# Reshaping a minibinder for a HEPN domain protein

The target is a HEPN domain-containing protein from Xanthomonas axonopodis.

Target sequence: MAVPKYVASLELLSRGIELYLRGDLYYSALHLAGAAEEVLAVYVRELPVDEAHGSGSASDQLKQAFLALSESGTPHCEESLGKWFHDQTYAAKNSVKHRRGRSDRLIDFDPKLEAAELLELAVSTYFQLFSRTQVPYLPCIEAFDQKRRAERAADEA

Starting binder sequence: NEEKKERLKDELEDLLEKIEELLEELEDGDGDGDDDLVYYFLTPFATAFPIIKIFRYFFPDDPEFKEKKKRFDDFKSEARKYLIRKRKR

All structures and effects on binding described here are computed, not measured.

## The binder's second helix

What do F49Q and K53I in the binder's second helix do alongside L83H in its third? Together they are predicted to be neutral, so the starting design remains the parent. Position 49 trades the target's A58 and L121 for L62, while I53 gives up lysine's salt bridge to target E117 and rests against F85. Position 83 moves from target F130 to F127. The binder shifts and its R56 pairs with target E114, so gains may offset losses.

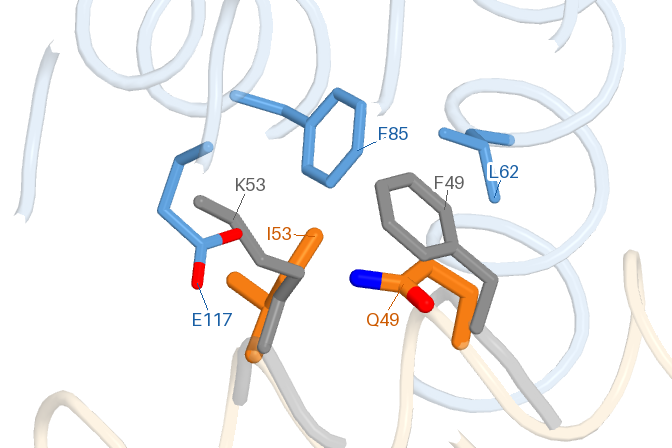
F49Q and K53I near target L62, F85 and E117, with the old binder laid onto the new pose, old side chains in gray, new ones in orange and target residues in blue. Here and below, any dashes link polar atoms that lie close in one sampled model; only those that persist from model to model count as bonds in the text.

How does the binder fare with L42V, P50V and K76R? Predicted affinity rises, and this mutant becomes the parent. P50 lies against the target's Q61, L62 and A65; in a shifted pose, V50 covers L62, A65, F66 and L69. Valine plausibly suits this greasy patch, and it restores a backbone hydrogen bond donor that proline lacks. R76 keeps the salt bridge to target E120, while V42 loses leucine's contacts with H53 and S131. No swap can be credited alone.

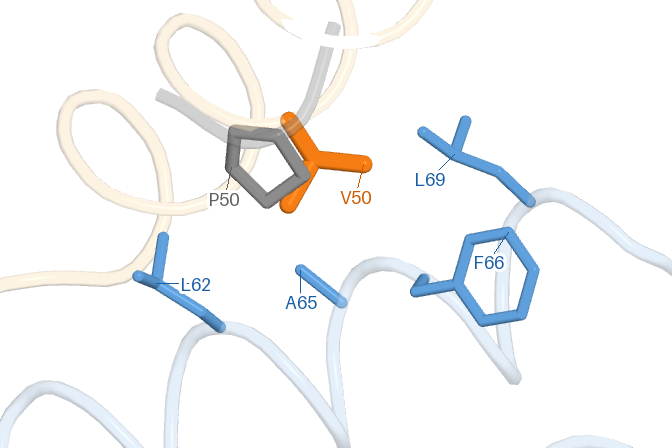
P50V beside target L62, A65, F66 and L69, with the old binder laid onto the new pose.

## The third helix and its neighbors

What happens with I84W and R87K near the binder's C-terminus? The mutant is predicted to bind more weakly and is set aside. W84 adds contacts with target Y126 and L138 and a hydrogen bond to Y137. However, R87 hydrogen bonds to the target backbone at F130, T133 and V135, and lysine misses V135. Binder L83 also parts from target F130. Arginine's broad, forked tip may fit better here, or tryptophan's bulk may disturb its neighbors.

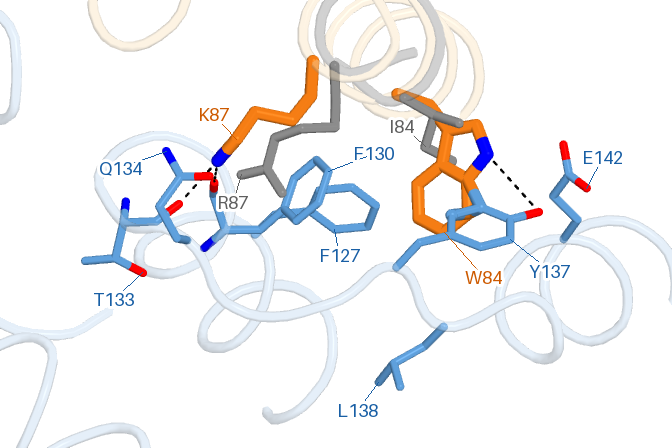
I84W and R87K among target F127, F130, T133, Y137 and L138.

Where do A46Q and D74E lead? They are expected to reduce affinity, and the parent stays. Q46 hydrogen bonds to target Q61, where alanine simply nestles against it, and position 74 only grazes target R149 with either acid. Elsewhere, the binder's R76 and R80 lose their salt bridges to E120, and its V50 loses F66. A longer side chain at 46 may unsettle the fit.

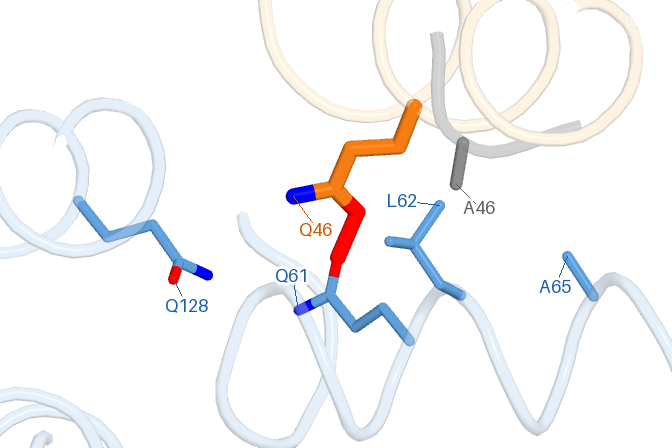
A46Q with target Q61, L62, A65 and Q128.

What about V38N in the binder's loop, paired with R80F? Predicted affinity falls sharply, and the pair is dropped. In the parent, V38 touches target A52, while R80 forms salt bridges with E120 and D145, hydrogen bonds to S124 and lies along V123 and F127. Phenylalanine cannot supply those polar interactions, which makes it the likelier culprit. The mutant cannot be placed reliably on the target, so its own contacts are unknown.

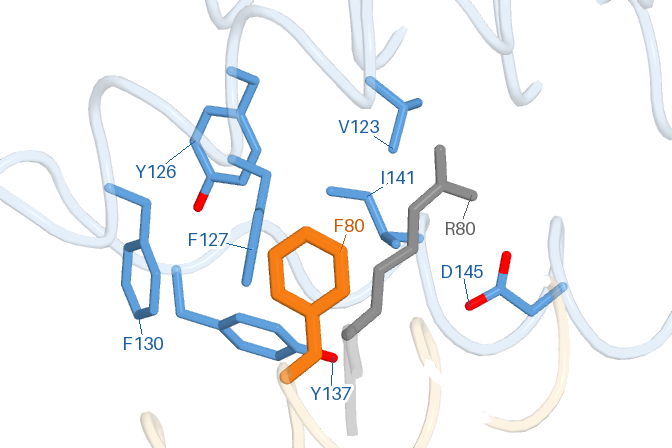
R80F with target V123, F127, Y137 and D145.

How do T43N, F49L and K69Q play out? They are predicted to stabilize the complex, and all three pass into the new parent. L49 keeps phenylalanine's contact with target L62, and position 43 has no lasting partner before or after. Q69 settles against target R152, which K69 did not steadily touch. Removing a positive charge near that arginine may help, but the contacts explain little, since binder R80 also loses its salt bridge to E120.

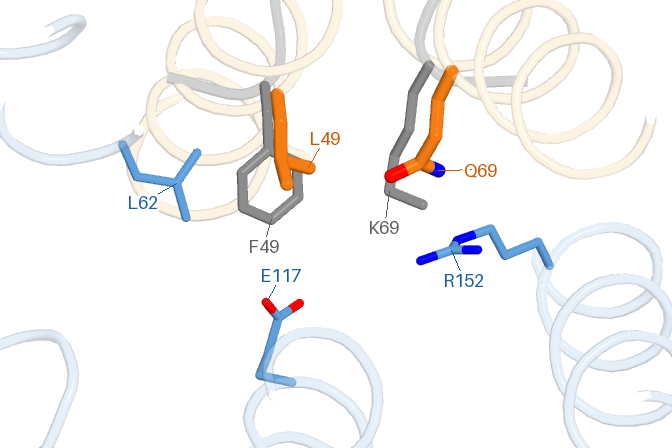
F49L and K69Q with target L62, E117 and R152.

What comes of combining F41M, S77P and L83F? The mutant is predicted to bind far more weakly and goes no further. P77 loses serine's hydrogen bond to target D145, and proline within a helix tends to distort it. F83 contacts target F127 and F130 in place of F130 and S131, while position 41 stays off the interface. The binder shifts, pulling its V50 away from A65 and L69. Proline is the natural suspect, though it is not tested alone.

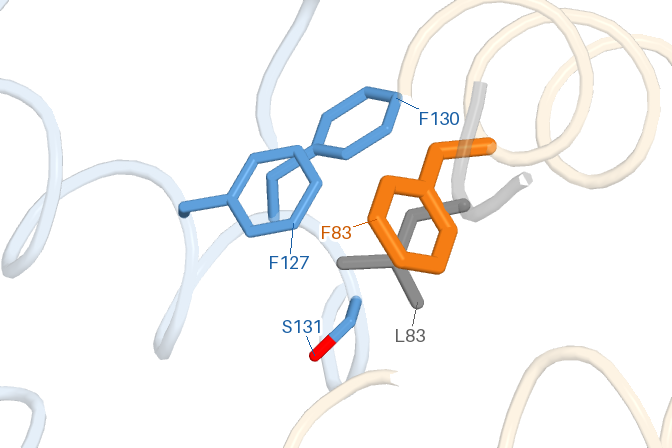
L83F next to target F127, F130 and S131.

Do Y40E, L83I and I84V change anything? Predicted affinity holds about level, so the parent is unchanged. I83 keeps leucine's contacts with target F130 and S131, and V84 retains F130 and Y137 while losing F127. In the binder's loop, position 40 leaves target A52 to hydrogen bond with S124. Modest aliphatic side chains seem largely interchangeable at 83 and 84.

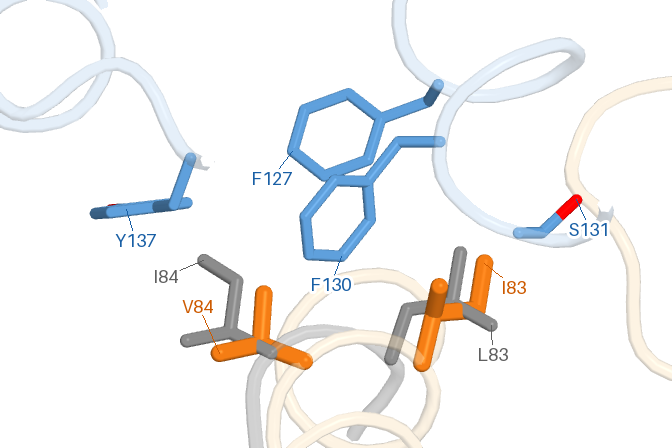
L83I and I84V against target F127, F130, S131 and Y137.

And what of Y40S, F41M and K66R? This set is predicted to be neutral and is not kept. S40 only brushes target A52, where tyrosine made fuller contact, and R66 meets target E156 just as lysine does. M41 again finds no steady partner, suggesting that it contributed little to the steep decline seen with S77P and L83F.

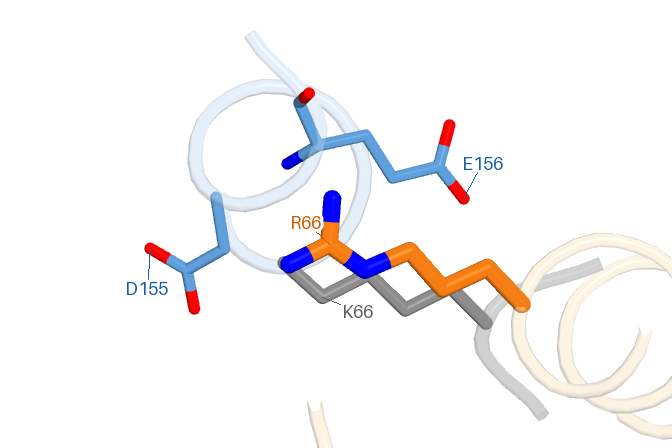
K66R near target D155 and E156.

What is the effect of R56M, L83V and I84Y? They are predicted to be deleterious, and the parent stands. M56 cannot keep arginine's salt bridge to target E117. Y84 holds Y137 but loses isoleucine's contacts with F127 and F130, while V83 trades S131 for F127. Binder S77 also loses its bond to D145. Salt bridges regained by binder R80 apparently cannot make up for these changes.

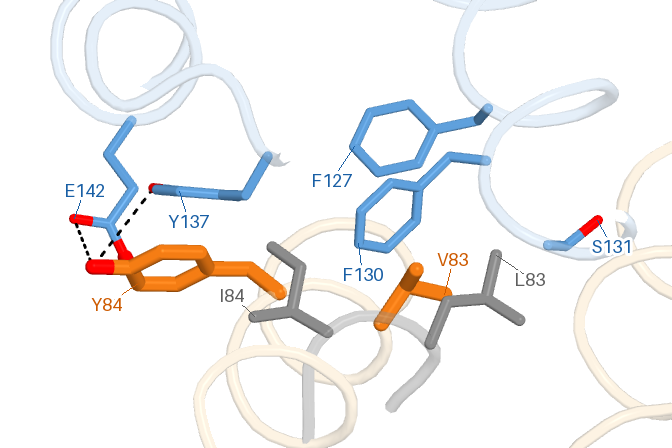
L83V and I84Y with target F127, F130, S131 and Y137.

How does the complex respond to Y57S and D73Y? The pair is expected to enhance affinity and is carried forward as the parent. Position 57 has no persistent target contact either way. Y73 lies against target R152, giving up aspartate's salt bridge to it and a backbone hydrogen bond to R149. An aromatic ring can pair well with arginine's flat, charged end, and binder R56 no longer sits near the like-charged R152. Either could contribute, as could an indirect effect of S57.

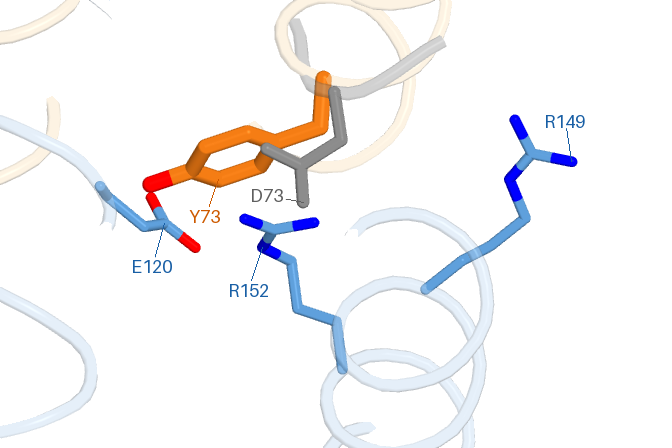
D73Y beside target E120, R149 and R152.

## The target's patches around F127 and L62

What follows from A46V with R80L? Predicted affinity falls, and neither swap is retained. L80 touches target F127, I141 and D145 but cannot reproduce arginine's hydrogen bond to S124. Position 46 leaves target Q61 for A58 and Q128. As the binder repositions, its T47 and L49 lose L69 and L62, so the new packing seems to come at the second helix's expense.

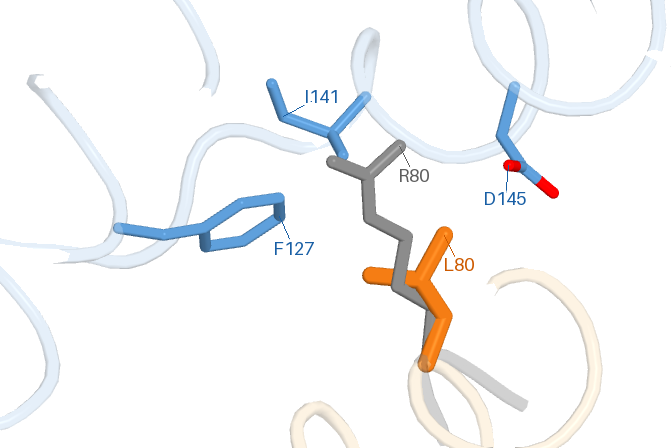
R80L with target F127, I141 and D145, the old binder overlaid on the new pose.

What if R80L comes with I52L and S77E instead? This mutant is predicted to destabilize the complex severely and is discarded. E77 exchanges serine's hydrogen bond to target D145 for a salt bridge to R149. L80 keeps F127 but loses S124, and position 52 remains out of contact. The pose changes, and binder R76 separates from E120. The larger decline hints that a small serine matters at 77, though the accompanying swaps cloud the comparison.

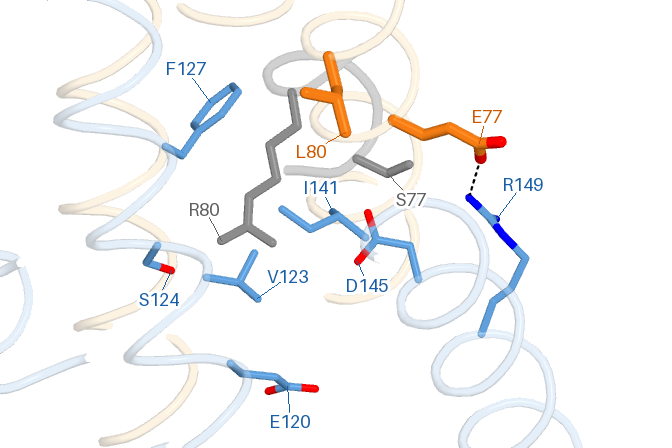
S77E and R80L among target E120, S124, F127, D145 and R149.

Do Y40R and V50I move the prediction? Expected affinity is about the same, and the parent remains. I50 keeps valine's contacts with target L62, F66 and L69 and adds A65 and F85, while R40 has no stable partner. Meanwhile, binder R7 loses its salt bridge to E71, and binder T47 leaves L69. The patch appears to accept a slightly larger side chain without a net reward.

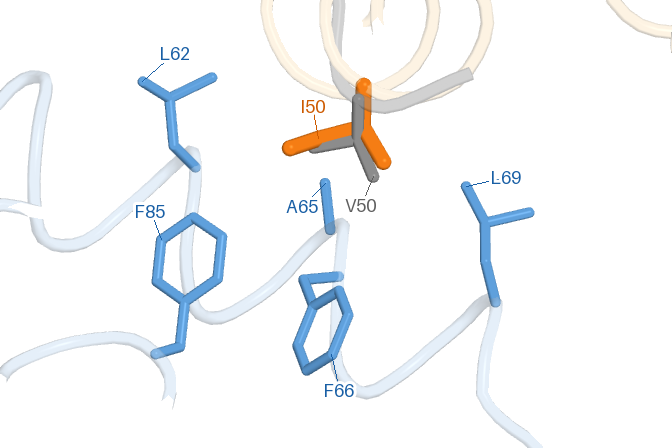
V50I against target L62, A65, F66, L69 and F85.

How do E11N, R76Y and L83E fare together? They are predicted to be strongly deleterious and are left behind. Y76 hydrogen bonds to target S124 but forfeits arginine's salt bridge to E120. E83 puts a charge against target F127 and F130, probably a costly place to shed water. In the first helix, N11 gains a hydrogen bond to the backbone of target L69, yet the binder moves and its A46, T47 and L49 lose contacts.

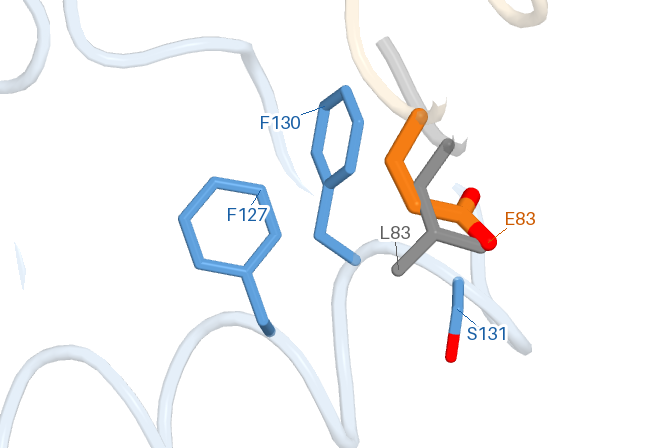
L83E beside target F127, F130 and S131.

What do Q69M, R80L and R87N bring? Predicted affinity drops steeply, so the parent is kept. The short N87 barely reaches target F130 and loses arginine's hydrogen bonds to the backbone of F130, T133 and V135. L80 again lacks the bond to S124, and M69 loses a glancing contact with E156. The decline exceeds that of A46V with R80L, which points toward R87 as an anchor without isolating it.

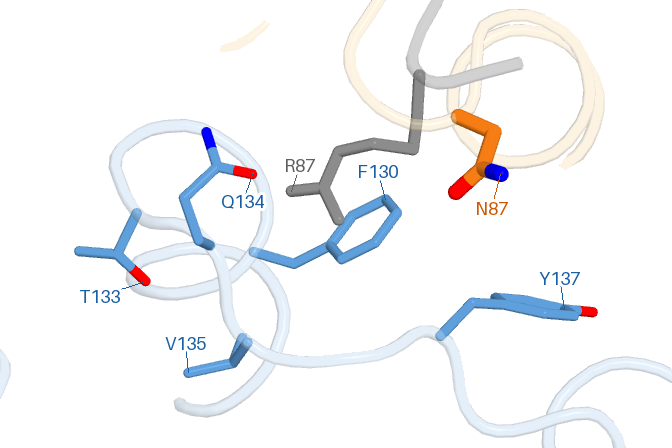
R87N with target F130, T133, Q134, V135 and Y137.

## The interface as a whole

The best design is the Y57S and D73Y mutant, which also inherits L42V, T43N, F49L, P50V, K69Q and K76R. It is predicted to bind far more tightly than the starting binder, with a confidently modelled interface.

Final binder sequence: NEEKKERLKDELEDLLEKIEELLEELEDGDGDGDDDLVYYFVNPFATALVIIKIFRSFFPDDPEFKEKQKRFYDFRSEARKYLIRKRKR

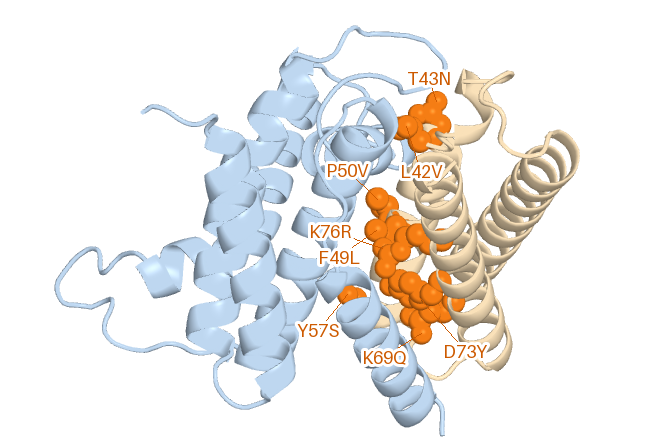
The whole final complex, with the target in pale blue, the binder in pale orange and side chains that differ from the start as orange spheres.

On the binder's second helix, the predictions favor aliphatic side chains facing the target's L62, F66 and L69: leucine at 49, and valine or isoleucine at 50. A small alanine suits 46, beside target Q61. K53 and R56 pair with target E117, although K53 is lost in one mutant without a net predicted cost. Loop position 40 tolerates very different residues.

On the third helix, they favor Y73 against target R152, R76 opposite E120 and S77 bonded to D145. Arginine is preferred at 80, where it combines a hydrogen bond to target S124 with packing on F127, and at 87, where it grips the target's backbone. Positions 83 and 84 suit modest aliphatic residues against target F127, F130 and Y137.

Because every mutant carries several swaps, these preferences are inferences. With that caution, the predictions argue against replacing the arginines at 76, 80 and 87, enlarging 46, putting proline or glutamate at 77, placing an acid at 83, or crowding 84 with an aromatic ring.